User: An arginine stands beside a largely hydrophobic stretch of strands and loops on large ribosomal subunit protein bL21, the target of this minibinder.

The target sequence is MYAVFQSGGKQHRVSEGQVVRLEKLEKATGETVEFDSVLMVVNGEDVKIGAPVVTGAKVVAEVVAQGRGDKIKIVKFRRRKHSRKQQGHRQWFTEVKITGIQA

The starting binder is DEYREYISTLLTILAYYIEYLRENRLRIRDDPYYQMLKELYRNYKEDPEAYSFPVEIQGETMTASEVIEELFRKAERLEQ

Here is the predicted structure of the unmutated complex.
């Protein structure tokens, strides 16, 4: 069983027990969060598709970490990715563990 | 702009639906979702410039027109 939900303008395909990294949420570690912008739920052959969201569906998760985009060591100064000046990509993120999918 | 957000969301849903069919080796049937894709394709062909705006689908930024074309081709292959 898996669901597709939207958080922070991005879509995430998740199953129960999965840890995913999301755009920062204003939640403490250990808090439960619920996501109701569920676009699709697949349970075996049973597929529910939103119009645009699946009514009554939610993804339940627990915050397991707050963090910042990471300290990737920059040893290749000629990488094309950095020619764009990237940015503010050392952004805060929230990791959550998916504890349930309710449809 | 609400229309662009609506189209972006609809294309996202259709992309994941087609991915689901393909992953499970299912054919696409003439269901409401395929009907919506066919209508989008028709509208796009009638006014292509209305669909040249960017959308982010599955981590990639493309124009709505590019996504419509890609999804329509994939859906046609799933009819067989």
């Amino acid at each position: 069983m898996y669901a597709v939900f939207q958080s922070g303008g991005k879509q995430h395909r998740v199953s129960e027990g999965q840890v995913v990294r999301l755009e920062k949420l204003e939640k403490a570690t250990g808090e439960t969060v619920e996501f109701d912008s569920v676009l699709m739920v697949v349970n075996g052959e049973d597929v529910k598709i939103g119009a645009p969201v699946v009514t009554g569906a939610k993804v339940v998760a627990e915050v397991v970490a707050q963090g910042r985009g990471d300290k990737i060591k920059i040893v290749k100064f000629r990488r094309r990715k950095h020619s764009r000046k990237q940015q503010g990509h050392r952004q805060w993120f929230t990791e959550v563990k998916i504890t349930g999918i309710q449809a | 702009d609400e229309y662009r957000e609506y189209i972006s969301t609809l294309l996202t849903i259709l992309a994941y639906y087609i991915e689901y069919l393909r992953e499970n080796r299912l054919r696409i049937r003439d269901d409401p979702y395929y009907q919506m894709l066919k209508e989008l394709y028709r509208n796009y062909k009638e006014d292509p410039e209305a669909y040249s705006f960017p959308v982010e689908i599955q981590g990639e930024t493309m124009t709505a027109s590019e996504v419509i074309e890609e999804l329509f081709r994939k859906a046609e292959r799933l009819e067989q």

How does the binder meet that surface?

Reply: Mainly through its first helix. Binder Y16 rests on target V4, Y20 on M40, V42 and V47, and I13 on I49 and P52, while E19 and E23 form salt bridges with the arginine, R13. The structures are models, and every verdict on a change comes from computation rather than measurement.

User: What does T12Y/Y33F do, in the first and second helices?

Reply: It is predicted to bind far worse than the start. Binder T12 lies against target Q11 and Y33 against I49, but the variant has no reliable placement. Either the added bulk at 12 or the lost hydroxyl at 33 could be responsible.

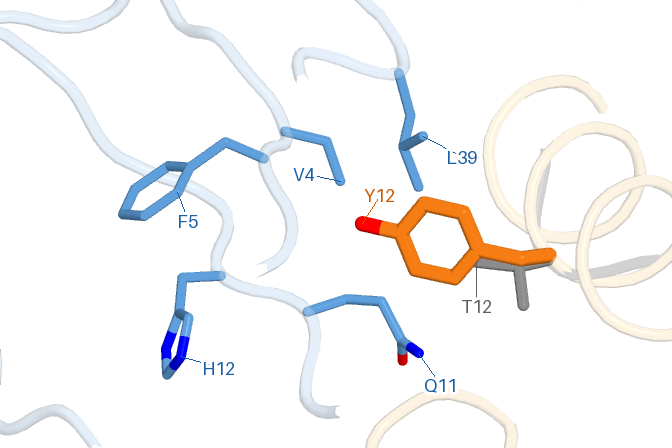
T12Y, laid onto the starting pose near target V4, Q11 and L39, with the old side chain gray, the new one orange and target residues blue. Dashes in these pictures mark polar contacts in a single prediction; the description keeps to bonds found in a majority of the models.

User: And Q58L, in a binder loop?

Reply: That change is predicted to be harmful. The glutamine only grazes target Q11, and with leucine the model finds no convincing arrangement. So slight a contact does not explain the loss.

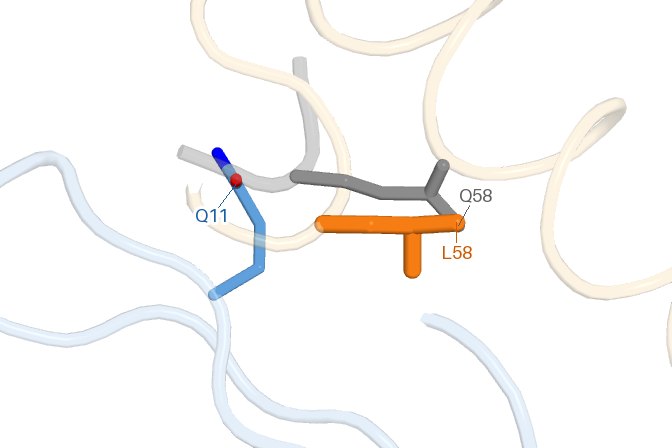
Q58L beside target Q11.

User: How does E23Q/Y33F fare?

Reply: Predicted binding is much weaker, and the pose is uncertain. Neutral glutamine cannot keep the salt bridge from binder E23 to target R13. That is a plausible cost, but Y33F, next to target I49, comes along again and confounds it.

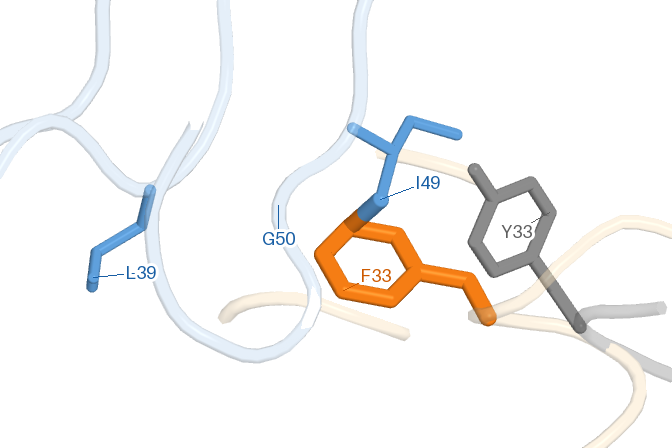
Y33F with target L39, I49 and G50.

User: What about swapping charges with E23R/Q58E?

Reply: The pair is predicted to be very harmful, leaving no dependable pose. Arginine at 23 would face target R13 with a like charge, so repulsion is a reasonable guess. The share of Q58E, near target Q11, is unknown.

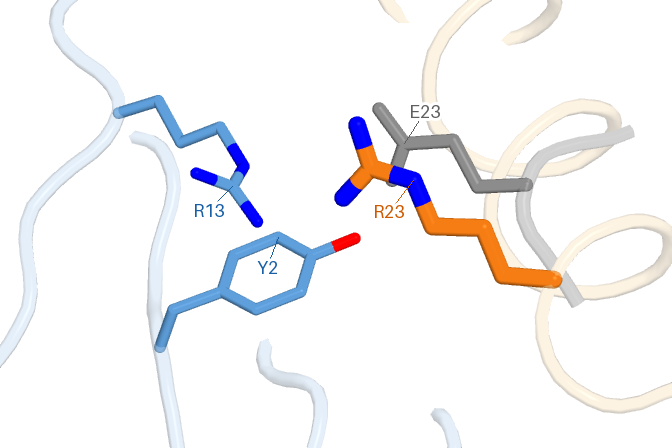
E23R near target Y2 and R13.

User: What happens with Y16L/E56V?

Reply: This variant is predicted to bind far more weakly. Originally binder Y16 covers target V4, and E56, in a strand, brushes K10 and Q11. Leucine may be a poor substitute for the broad ring, but with paired changes and no trustworthy pose, that remains conjecture.

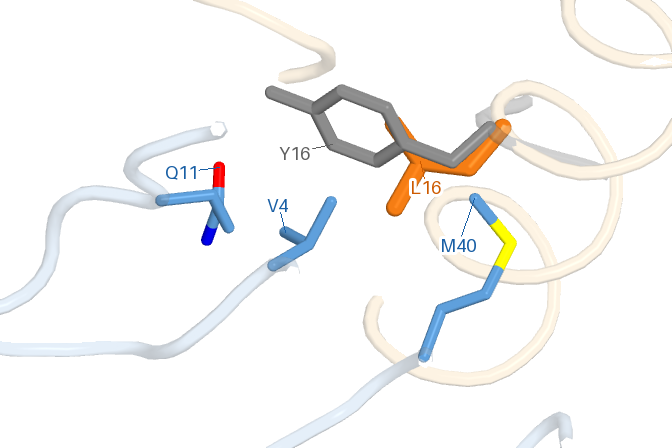
Y16L with target V4, Q11 and M40.

User: And T12F/Y20H, both in the first helix?

Reply: Much worse binding is predicted, again without a settled placement. Histidine brings a smaller, more polar ring to where binder Y20 covers target M40, V42 and V47, and phenylalanine adds bulk by Q11. Either might disturb the fit.

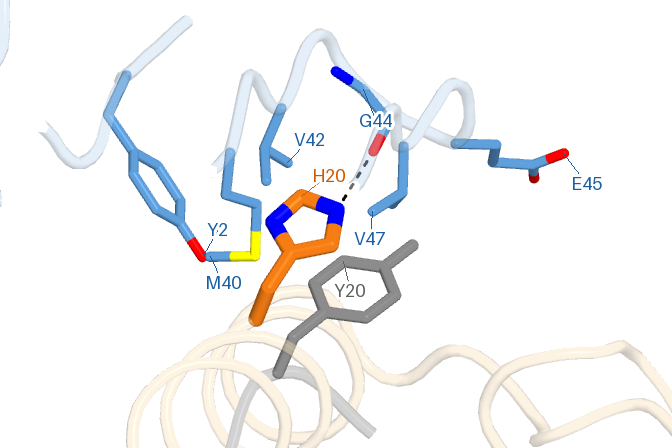
Y20H with target M40, V42 and V47.

User: What does I13T do alone?

Reply: It is predicted to bind better, and becomes the working design. Isoleucine leans on target I49 and P52, whereas threonine sits against L39 and G50 and hydrogen bonds to the backbone of P52. Binder Y6 and L10 now reach P52 as well, and Y16 reaches M40, although E19 loses its salt bridge to R13. A smaller side chain able to pair with exposed backbone seems to let the helix settle more snugly.

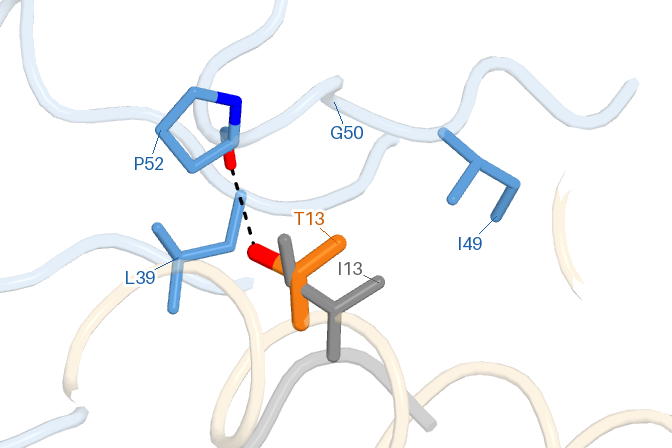
I13T among target L39, I49, G50 and P52.

User: From there, what about Y16E/I57V?

Reply: It is predicted to bind far worse than the working design. Binder Y16 spans target V4, Q11 and M40, while glutamate keeps only V4 and M40, putting a charge against nonpolar side chains. Strand position 57 just skims Q11 with either residue, so Y16E is the likelier cause.

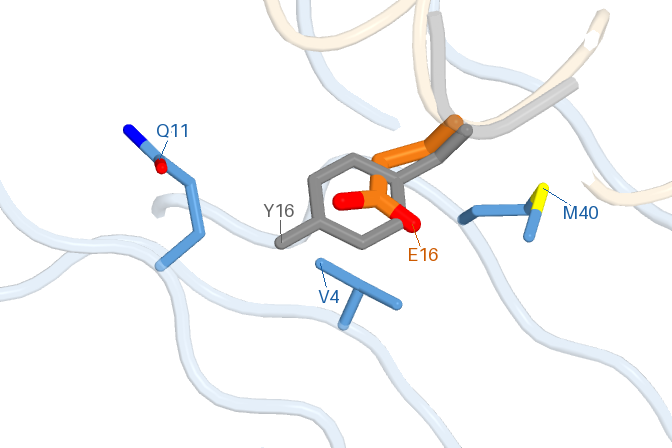
Y16E with target V4, Q11 and M40.

User: Is Y16H any different?

Reply: On its own, it is predicted to be very harmful. Histidine retains target V4 but loses Q11 and M40. Together with the leucine and glutamate variants, this suggests that the position needs the reach and broad face of tyrosine.

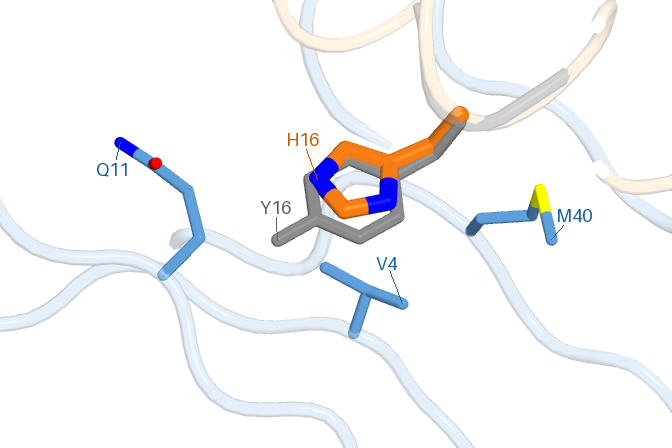
Y16H with target V4, Q11 and M40.

User: How about T13A/Y20F, which removes a hydroxyl from each?

Reply: Weaker binding is predicted. Alanine keeps target G50 but gives up L39 and the hydrogen bond to P52. Phenylalanine stays on V42 and V47 but loses M40. Both changes thin the interface, and their effects cannot be separated.

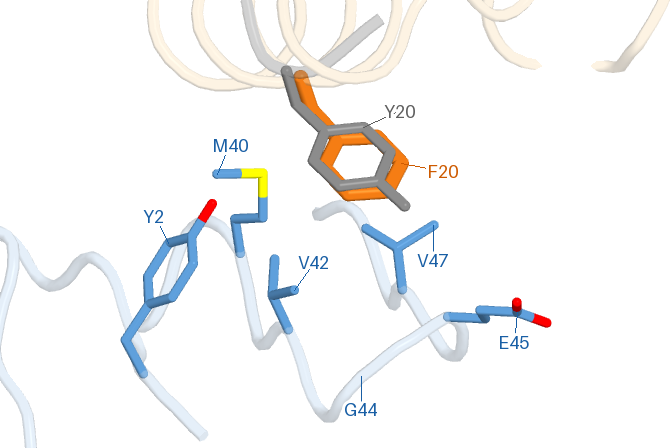
Y20F near target M40, V42 and V47.

User: What comes of Y17W/Y33D?

Reply: The combination is predicted to bind worse. Tryptophan touches target I49, as binder Y17 does. Aspartate also touches I49, but lacks Y33's hydrogen bond to that residue's backbone and its contact with G50. Binder Q58 also loses a backbone hydrogen bond to target Q11. Those losses, or a charge beside isoleucine, may contribute.

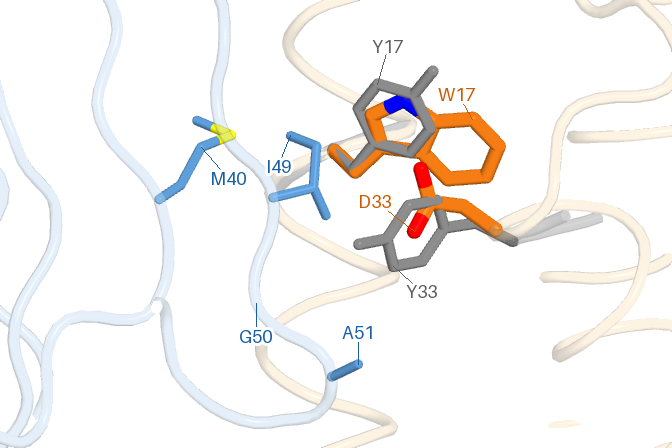
Y33D and Y17W around target M40, I49, G50 and A51.

User: And T12I/E56N?

Reply: This pair is predicted to bind more tightly, and joins I13T in the working design. The partners stay the same: position 12 meets target Q11 and L39, and 56 keeps a backbone hydrogen bond to Q11. Isoleucine may suit L39 better while being less bulky than the aromatics tried earlier, and asparagine removes a charge. Neither can be credited alone.

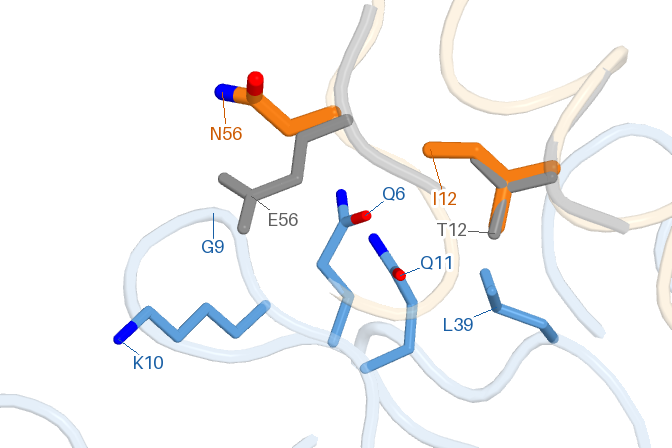
T12I and E56N near target K10, Q11 and L39.

User: What if leucines replace tyrosines, in Y20L/Y33L?

Reply: Binding is predicted to be far weaker. Leucine at 20 holds only target V47, losing M40 and V42. At 33 it touches I49 and A51 but drops the hydrogen bond to the I49 backbone. Binder T13 also trades its packing against L39 for P52. Hydrophobicity alone seems insufficient, perhaps because leucine cannot span the patch under Y20.

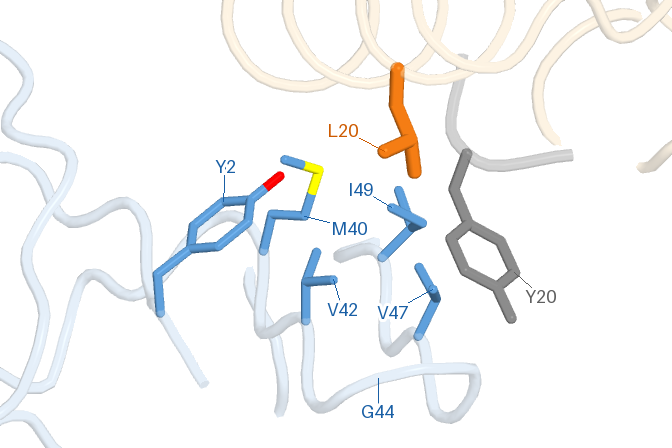
Y20L with target M40, V42, V47 and I49.

User: How does Y20H/Y33D compare?

Reply: It is predicted to be harmful. Histidine preserves the contacts with target M40, V42 and V47, while aspartate stays by I49 without the backbone hydrogen bond. Greater polarity against these nonpolar residues may be the cost, though either change could carry it.

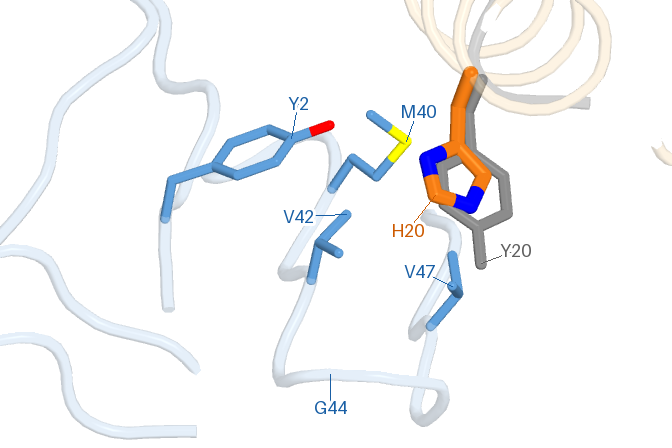
Y20H beside target M40, V42 and V47.

User: What about Y33Q/Q58M?

Reply: Better binding is predicted, so both changes enter the working design. Glutamine remains against target I49 without tyrosine's hydrogen bond, and methionine keeps position 58's backbone hydrogen bond to Q11. The contacts do not account for the gain, and neither change is isolated. The result does suggest that the bond to I49 is dispensable, so its loss alone is a weak explanation for the earlier variants at 33.

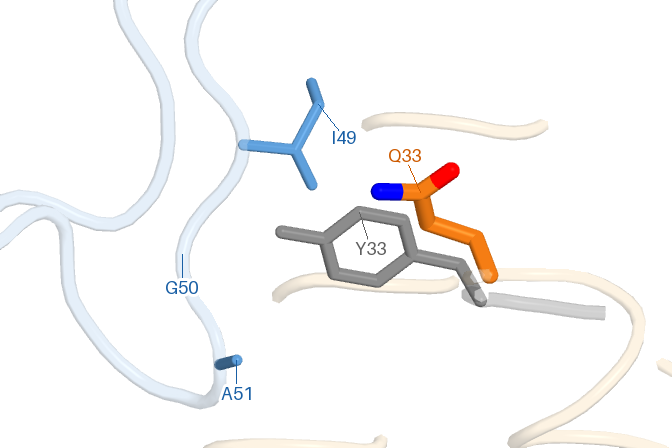
Y33Q next to target I49, G50 and A51.

User: And D30G, in a loop?

Reply: It is predicted to be harmless, with binding about the same. Neither aspartate nor glycine makes lasting contact with the target, which fits that result. The working design keeps D30.

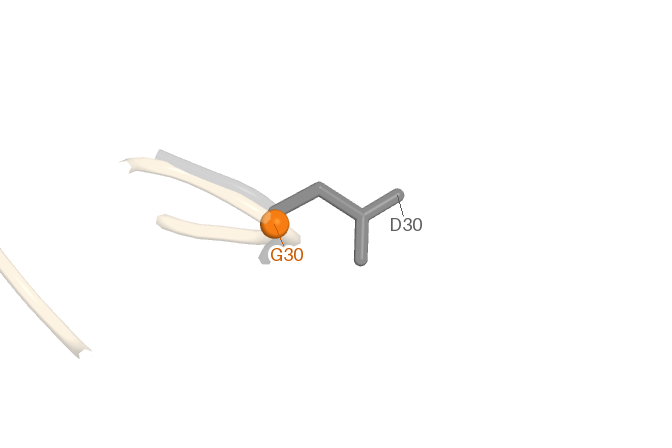
D30G, with no target residue close enough to be drawn.

User: Which design comes out best overall?

Reply: The one carrying T12I/I13T/Y33Q/E56N/Q58M. It is predicted to bind far better than the start, with a confidently modelled interface.

Its sequence is DEYREYISTLLITLAYYIEYLRENRLRIRDDPQYQMLKELYRNYKEDPEAYSFPVNIMGETMTASEVIEELFRKAERLEQ

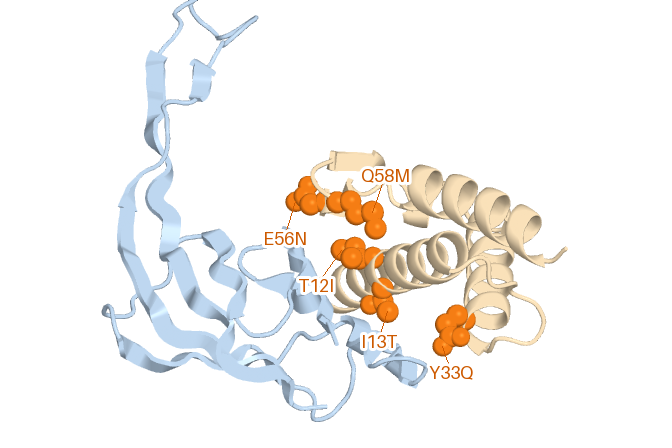
The whole final complex, with the target pale blue, the binder pale orange and side chains that differ from the start as orange spheres.

User: So what does this target want from a binder?

Reply: The predictions favor a helix that lays broad aromatic side chains across the hydrophobic strands: binder Y16 over target V4, Q11 and M40, Y20 over M40, V42 and V47, and Y17 against M40 and I49. The evidence is firmest for Y16, where a lone substitution is predicted to be very harmful.

At binder position 13 they favor small, hydrogen-bonding threonine, which reaches the backbone of target P52 while binder Y6, T9 and L10 gather around that proline. They also support a medium-sized hydrophobe such as I12 by target L39, and an acidic E23 opposite target R13. Away from that helix, binder Q33 rests on target I49, and N56 and M58 make backbone hydrogen bonds to Q11. Support for the choices at 12, 23, 33, 56 and 58 comes from paired changes.

The predictions argue against smaller or charged replacements at 16 and against leucine at 58. More tentatively, they discourage replacing Y20, putting aromatics at 12, removing or reversing the charge at 23, and placing aspartate at 33.